# Editing a nanobody against a bacterial DUF4258 domain-containing protein

Target sequence: MIRYDPHAFFQINRREILTSLVEETIANPDKIETKGNKCSFLKCYPERRKMLRVVTREDDHEYVITAYFDRRKPCG

Starting nanobody (VHH): QVQLVESGGGLVQAGGSLRLSCAASRRISDNFAVAWFRQAPGKEREFVAKIILITDSATYGDSVKGRFTISRDKGKNTVYLQMDSLKPEDTAVYYCAAIELTSEYRPGGEYDYWGQGTQVTVSS

Predicted complex (target, then binder):
Amino acid sequence: MIRYDPHAFFQINRREILTSLVEETIANPDKIETKGNKCSFLKCYPERRKMLRVVTREDDHEYVITAYFDRRKPCG
Amino acid sequence: QVQLVESGGGLVQAGGSLRLSCAASRRISDNFAVAWFRQAPGKEREFVAKIILITDSATYGDSVKGRFTISRDKGKNTVYLQMDSLKPEDTAVYYCAAIELTSEYRPGGEYDYWGQGTQVTVSS
Repeated sequence: MIRYDPHAFFQINRREILTSLVEETIANPDKIETKGNKCSFLKCYPERRKMLRVVTREDDHEYVITAYFDRRKPCG
Repeated sequence: QVQLVESGGGLVQAGGSLRLSCAASRRISDNFAVAWFRQAPGKEREFVAKIILITDSATYGDSVKGRFTISRDKGKNTVYLQMDSLKPEDTAVYYCAAIELTSEYRPGGEYDYWGQGTQVTVSS
């Protein structure tokens, strides 16, 4: 079950990111990145013309640290 | 480079089961997605199932959901497709494909590595 760091949950809601998109991105990513103790799952949402980045613990891919549409990752 | 070899195809009666195997020439890291596609004569290639190895999360095409199961053996370089309740409409050449998800994103989502295919024939 996907769990959110309290700060992450606040920011995701403020950014108006649906938790369904976060779950979809972890389950079916287009790209993954691993750096240190964190893992990023990225998925293209053409309607936003950017990839959604979901950052989790590397040791727990169901614990979300943050999520945002990454301006550095255009797609379309 | 990764070479993929499918096996387990054959002739089976409707309602029967087959298990396909996709063996990789070397260890497949958790950074890969592995998928099965199929193509019947005169038809477009159809997505069947995908597994994301880092999470073991599976996705299925609508025509096979509930009947097919994709899995992998972490101790081996092998991904499986268990096909149950087979129908004549499942008759096709089945292809295994893989893509490394840590590589640079490419629009279109084309898989980099493909097997030669294995024939599955379901008789009525």

## The site

The target is a bacterial DUF4258 domain-containing protein, and the site centres on its residues Ala27 to Ile32, which run from a helix through a loop into a strand. Both chains are numbered sequentially, without an antibody numbering scheme.

In the nanobody's CDR2, Lys50, Ile52 and Ser57 meet target Asn28, Pro29 and Ala27 respectively, while Ile54 and Thr55 lie against target Phe41. CDR3 makes backbone hydrogen bonds to target Lys31 and Ile32 and places Tyr105 by target Met51. From CDR1, Asn31 touches target Ile32.

All structures and outcomes here are computed predictions, unverified by experiment. Each round edits the incumbent, the best nanobody so far, and only an edit that improves on it is carried forward.

## Round 1: Y105F

Tyr105 in CDR3 rests against target Asp30, Cys44, Met51 and Cys75. Replacing it with phenylalanine is expected to leave affinity about the same, so the incumbent stays. The new ring touches the same residues, which suggests that the hydroxyl adds little.

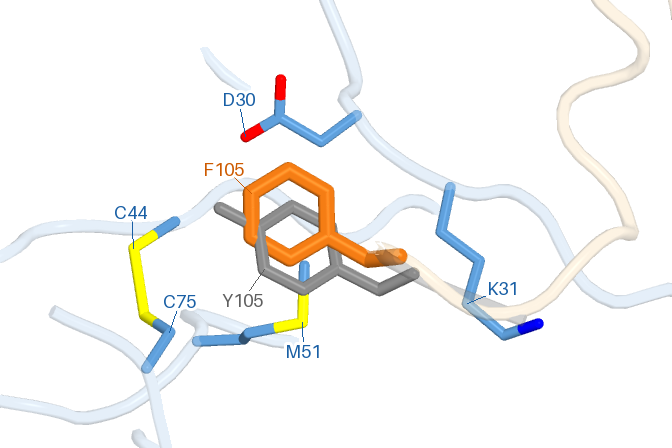
Y105F, with the old side chain in gray, the new one in orange, and target Asp30, Lys31, Cys44, Met51 and Cys75 in blue. Each close-up shows one of several predicted models, with close polar atoms joined by dashes; the discussion ignores those that don't recur across predictions.

## Round 2: E100D

Glu100 in CDR3 has no stable contact with the target, and aspartate keeps its charge on a shorter side chain. The variant is predicted to bind better and becomes the incumbent. Asp100 makes no stable contact either, and binder Leu101 stops touching target Lys31, so the contacts do not explain the gain.

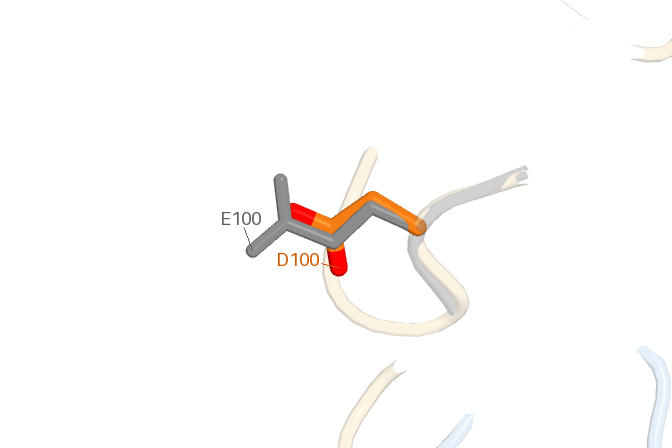
E100D, with no target residue near enough to be shown.

## Round 3: E104Q

Glu104 in CDR3 only grazes target Lys31, and glutamine removes its charge. Predicted binding is essentially unchanged. Gln104 grazes the same lysine, so attraction between the two original charges probably matters little.

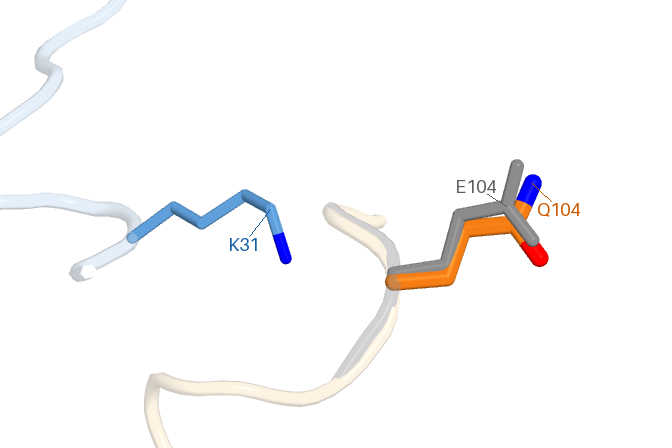
E104Q beside target Lys31.

## Round 4: T55E

In the incumbent, Thr55 of CDR2 lies against target Phe41 and His61. Glutamate here is expected to reduce affinity sharply. The variant has no reliable binding pose, so its contacts are unknown. A long, charged side chain may be costly to strip of water against this aromatic patch.

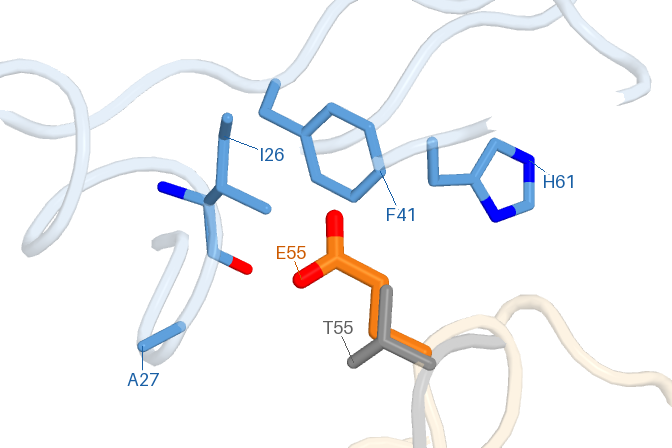
T55E laid onto the incumbent's pose, near target Ile26, Ala27, Phe41 and His61.

## Round 5: K50I

Lys50 in CDR2 hydrogen-bonds to target Asn28. With isoleucine in its place, the nanobody is predicted to bind far worse and cannot be placed on the target with confidence. Isoleucine's side chain cannot donate a hydrogen bond, a likely cause of the loss.

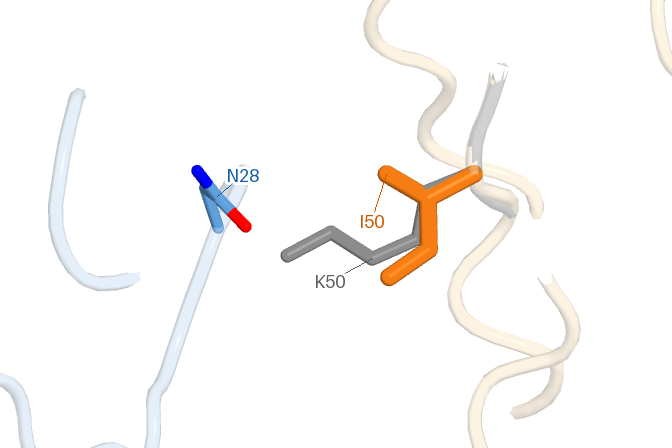
K50I superimposed on the incumbent's pose beside target Asn28.

## Round 6: K50H

Histidine, a polar ring, now replaces the lysine that bonds to target Asn28. A large reduction in affinity is expected, again with no dependable pose. Histidine can form hydrogen bonds but is shorter and mostly neutral, so the position seems to need lysine's reach, its charge or both.

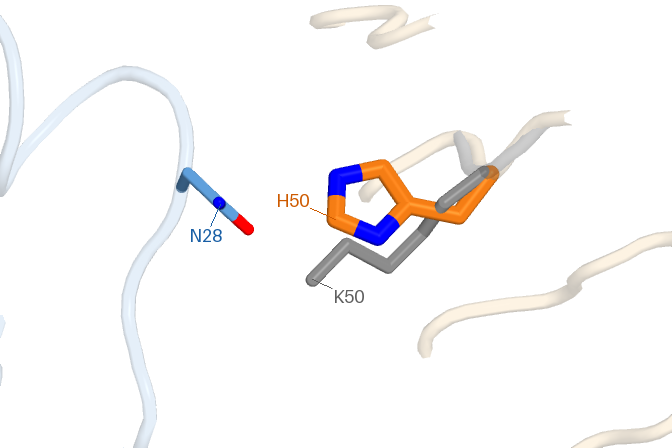
K50H laid onto the incumbent's pose beside target Asn28.

## Round 7: I54F

Ile54 in CDR2 sits among target Ile32, Phe41 and His61. The phenylalanine variant is predicted to bind worse. Its ring keeps those partners and also reaches target Cys39, so more contact need not mean a better fit. The patch may suit a compact, branched side chain better than a broad ring.

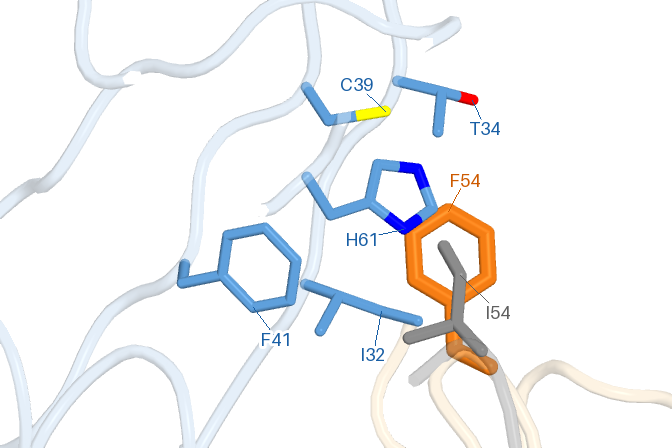
I54F among target Ile32, Thr34, Cys39, Phe41 and His61.

## Round 8: T102W

Thr102 in CDR3 touches target Ile32, and its backbone hydrogen-bonds to target Lys31. Substituting tryptophan is expected to reduce affinity. The backbone bond survives, but Trp102 leans on target Thr34 instead of Ile32, and binder Asn31 also loses touch with that isoleucine. The bulky indole is probably hard to accommodate along this strand.

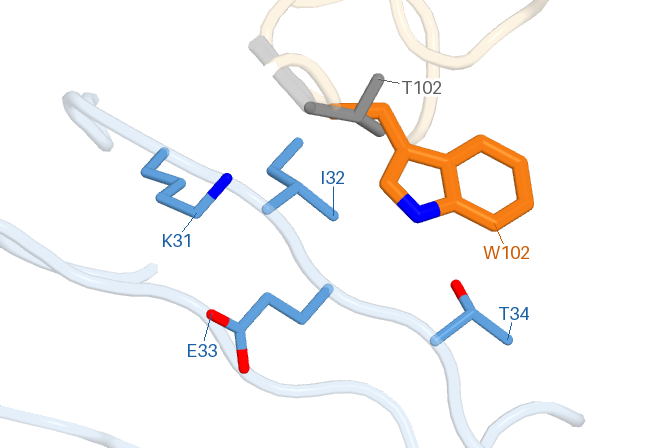
T102W alongside target Lys31, Ile32, Glu33 and Thr34.

## Round 9: D30Q

The binder's own Asp30, in CDR1, has no lasting contact with the target. Changing it to glutamine makes little difference to predicted affinity. Gln30 likewise finds no partner, and binder Thr102 loses its contact with target Ile32 at no apparent cost.

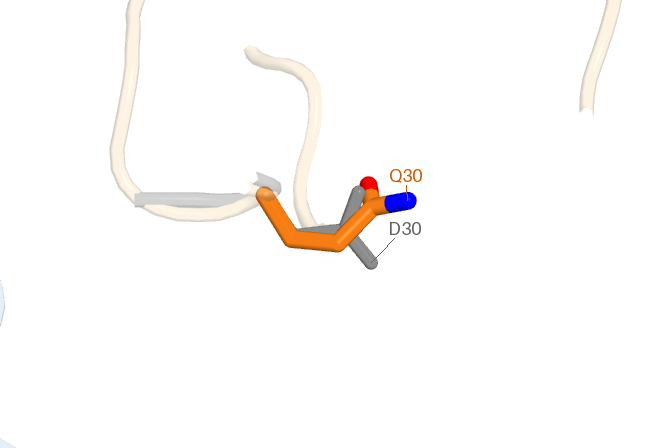
D30Q in the binder, with no target residue close enough to appear.

## Round 10: T59I

Thr59 in CDR2 just brushes target Asn28, and isoleucine is similarly branched but larger and nonpolar. The edit is expected to enhance affinity, and the incumbent becomes E100D+T59I. Ile59 now packs against Asn28, probably filling space that threonine leaves open. Even a polar target residue can offer a surface for nonpolar packing.

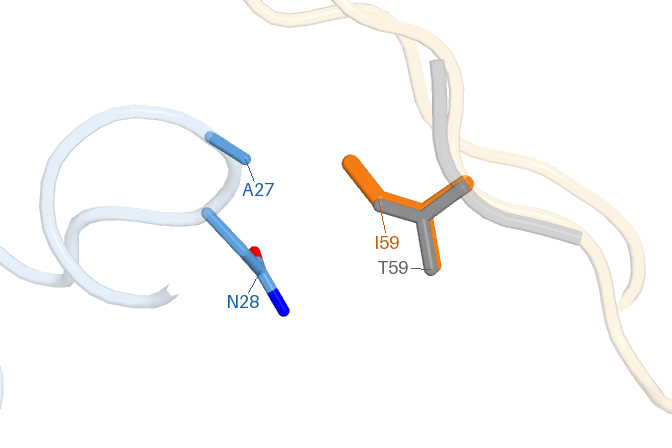
T59I next to target Ala27 and Asn28.

## Round 11: S57G

Ser57 in CDR2 touches target Ala27 and hydrogen-bonds to its backbone. With glycine, the nanobody is predicted to bind about as well, and the incumbent stands. Gly57 has no stable target contact, which suggests that the serine's bond gains little over bonding to water.

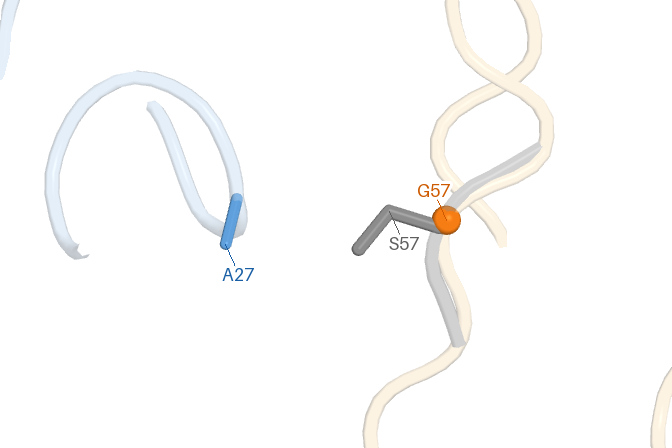
S57G beside target Ala27.

## Round 12: L101D

Leu101 in CDR3 packs against target Ile32, and their backbones share a hydrogen bond. Aspartate is expected to reduce affinity greatly, and no trustworthy pose emerges. Putting a charge in place of this hydrophobic contact probably undermines the backbone pairing too.

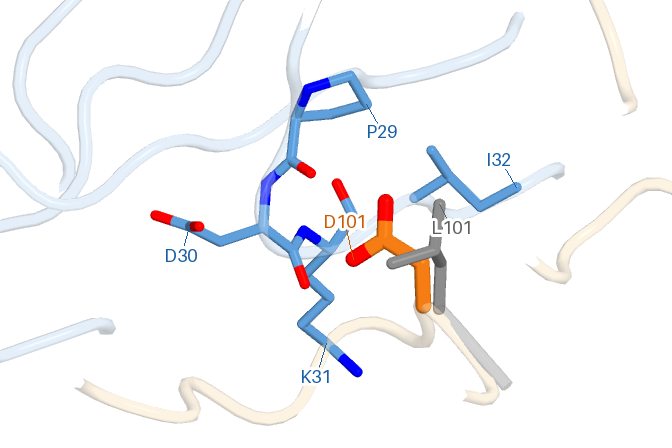
L101D laid onto the incumbent's pose, near target Pro29, Asp30, Lys31 and Ile32.

## Round 13: T102S

Serine removes a methyl group from Thr102, which touches target Ile32 and bonds through its backbone to target Lys31. Expected affinity holds about steady. The backbone bond remains, while both Ser102 and binder Asn31 lack the contact with Ile32. T102W loses those contacts too, so its penalty more likely comes from bulk.

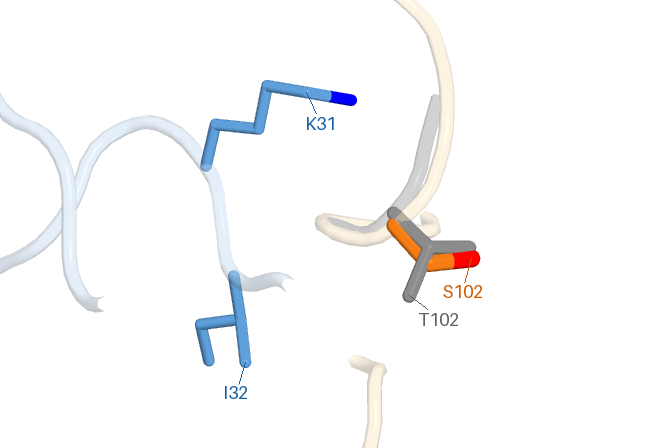
T102S beside target Lys31 and Ile32.

## Round 14: L101Y

Tyrosine puts a large ring in place of Leu101, the packing and backbone partner of target Ile32. This variant is predicted to bind far worse. Tyr101 keeps the backbone pairing, touches target Pro29 through Ile32, and hydrogen-bonds to the backbone of Pro29.

Elsewhere, binder Asn31 leaves target Ile32, and binder Ser57 loses its bond to target Ala27. Each loss is tolerated in an earlier round, so they may be symptoms of an oversized ring shifting the interface.

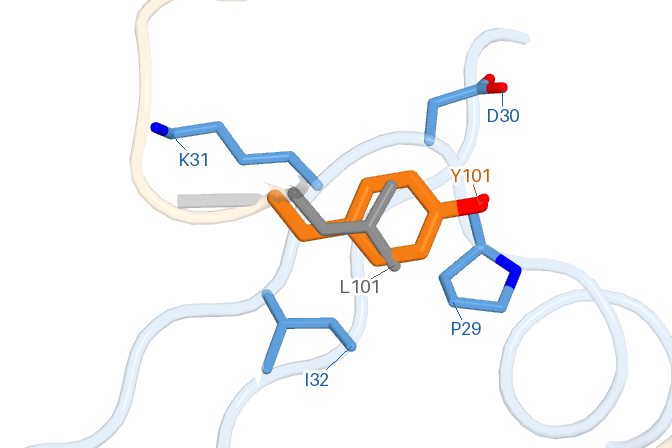
L101Y against target Pro29, Asp30, Lys31 and Ile32.

## Round 15: I52Y

Ile52 in CDR2 rests on target Pro29. With tyrosine there, a steep reduction in affinity is expected. Tyr52 touches target Asn28 and Pro29 and hydrogen-bonds to Asn28, but binder Lys50 loses its own bond to that residue. The ring appears to displace a more valuable interaction, consistent with both Lys50 edits.

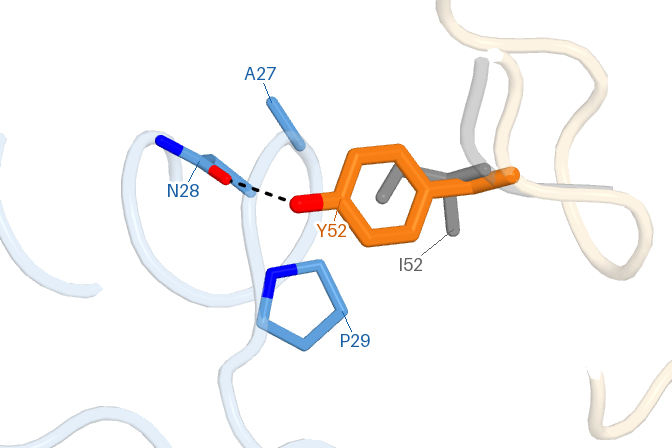
I52Y near target Ala27, Asn28 and Pro29.

## Round 16: D30P

In the current incumbent, binder Asp30 makes glancing contact with target Ile32. Proline, which restricts the backbone, is predicted to leave binding much as it is. Pro30 has no persistent target contact, and together with D30Q this suggests a permissive position.

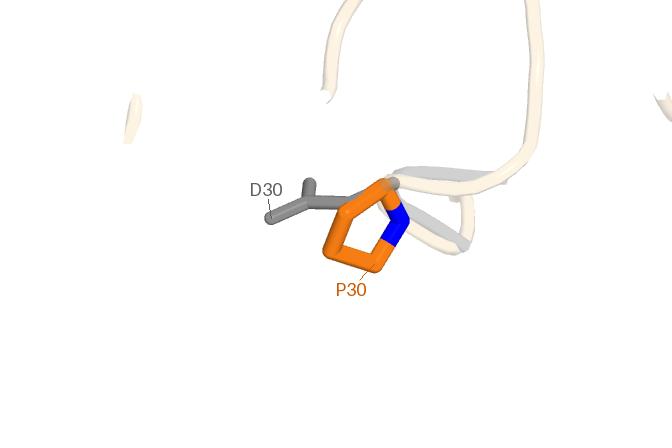
D30P in the binder, with no target residue near enough to be drawn.

## Round 17: Y105F

This edit returns on the E100D+T59I background, where Tyr105 still lies against target Asp30, Cys44, Met51 and Cys75. No appreciable change in affinity is expected, and tyrosine stays. Phe105 keeps the same partners, again implying that the hydroxyl is dispensable.

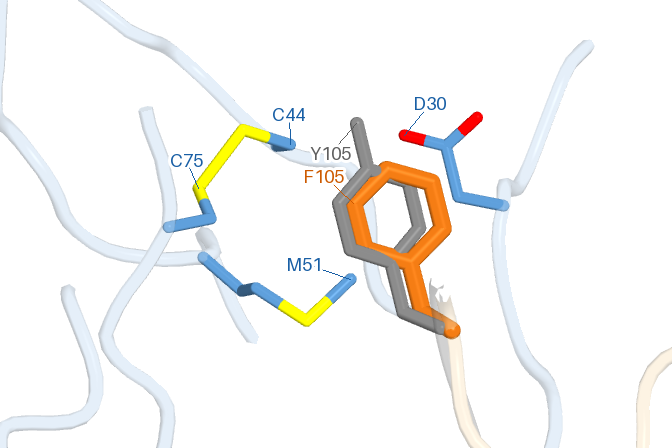
Y105F among target Asp30, Cys44, Met51 and Cys75.

## The resulting design

The best design is E100D+T59I. It is predicted to bind far better than the starting nanobody, and its interface is modelled with confidence.

Final sequence: QVQLVESGGGLVQAGGSLRLSCAASRRISDNFAVAWFRQAPGKEREFVAKIILITDSAIYGDSVKGRFTISRDKGKNTVYLQMDSLKPEDTAVYYCAAIDLTSEYRPGGEYDYWGQGTQVTVSS

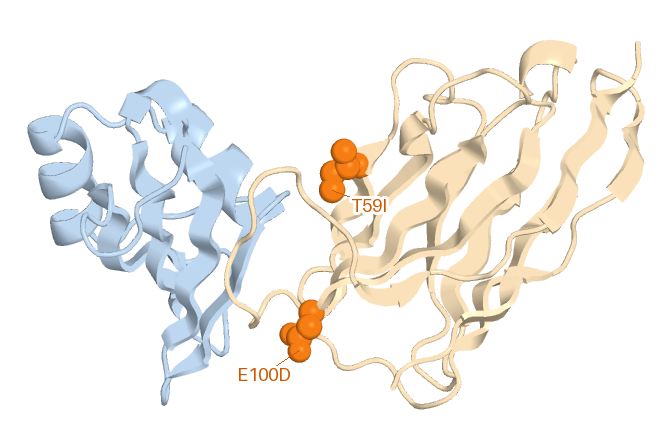
The whole final complex, with the target in pale blue, the binder in pale orange and the side chains changed by E100D+T59I as orange spheres.

## What this target wants from a binder

In CDR2, the predictions favor Lys50 donating a hydrogen bond to target Asn28, with Ile59 packed against the same residue. They also favor compact, branched side chains: Ile52 on target Pro29, and Ile54 and Thr55 around target Phe41.

In CDR3, they favor aliphatic Leu101 paired with target Ile32, a small residue at 102, and backbone bonds to target Lys31. Either tyrosine or phenylalanine serves at 105. Aspartate is preferred to glutamate at 100, for reasons the contacts do not reveal. Binder positions 30, 57 and 104 tolerate the edits tried.

The predictions argue against negative charge at binder positions 55 and 101, against replacing Lys50, and against aromatic bulk at 52, 54, 101 and 102, even where a larger ring adds contacts.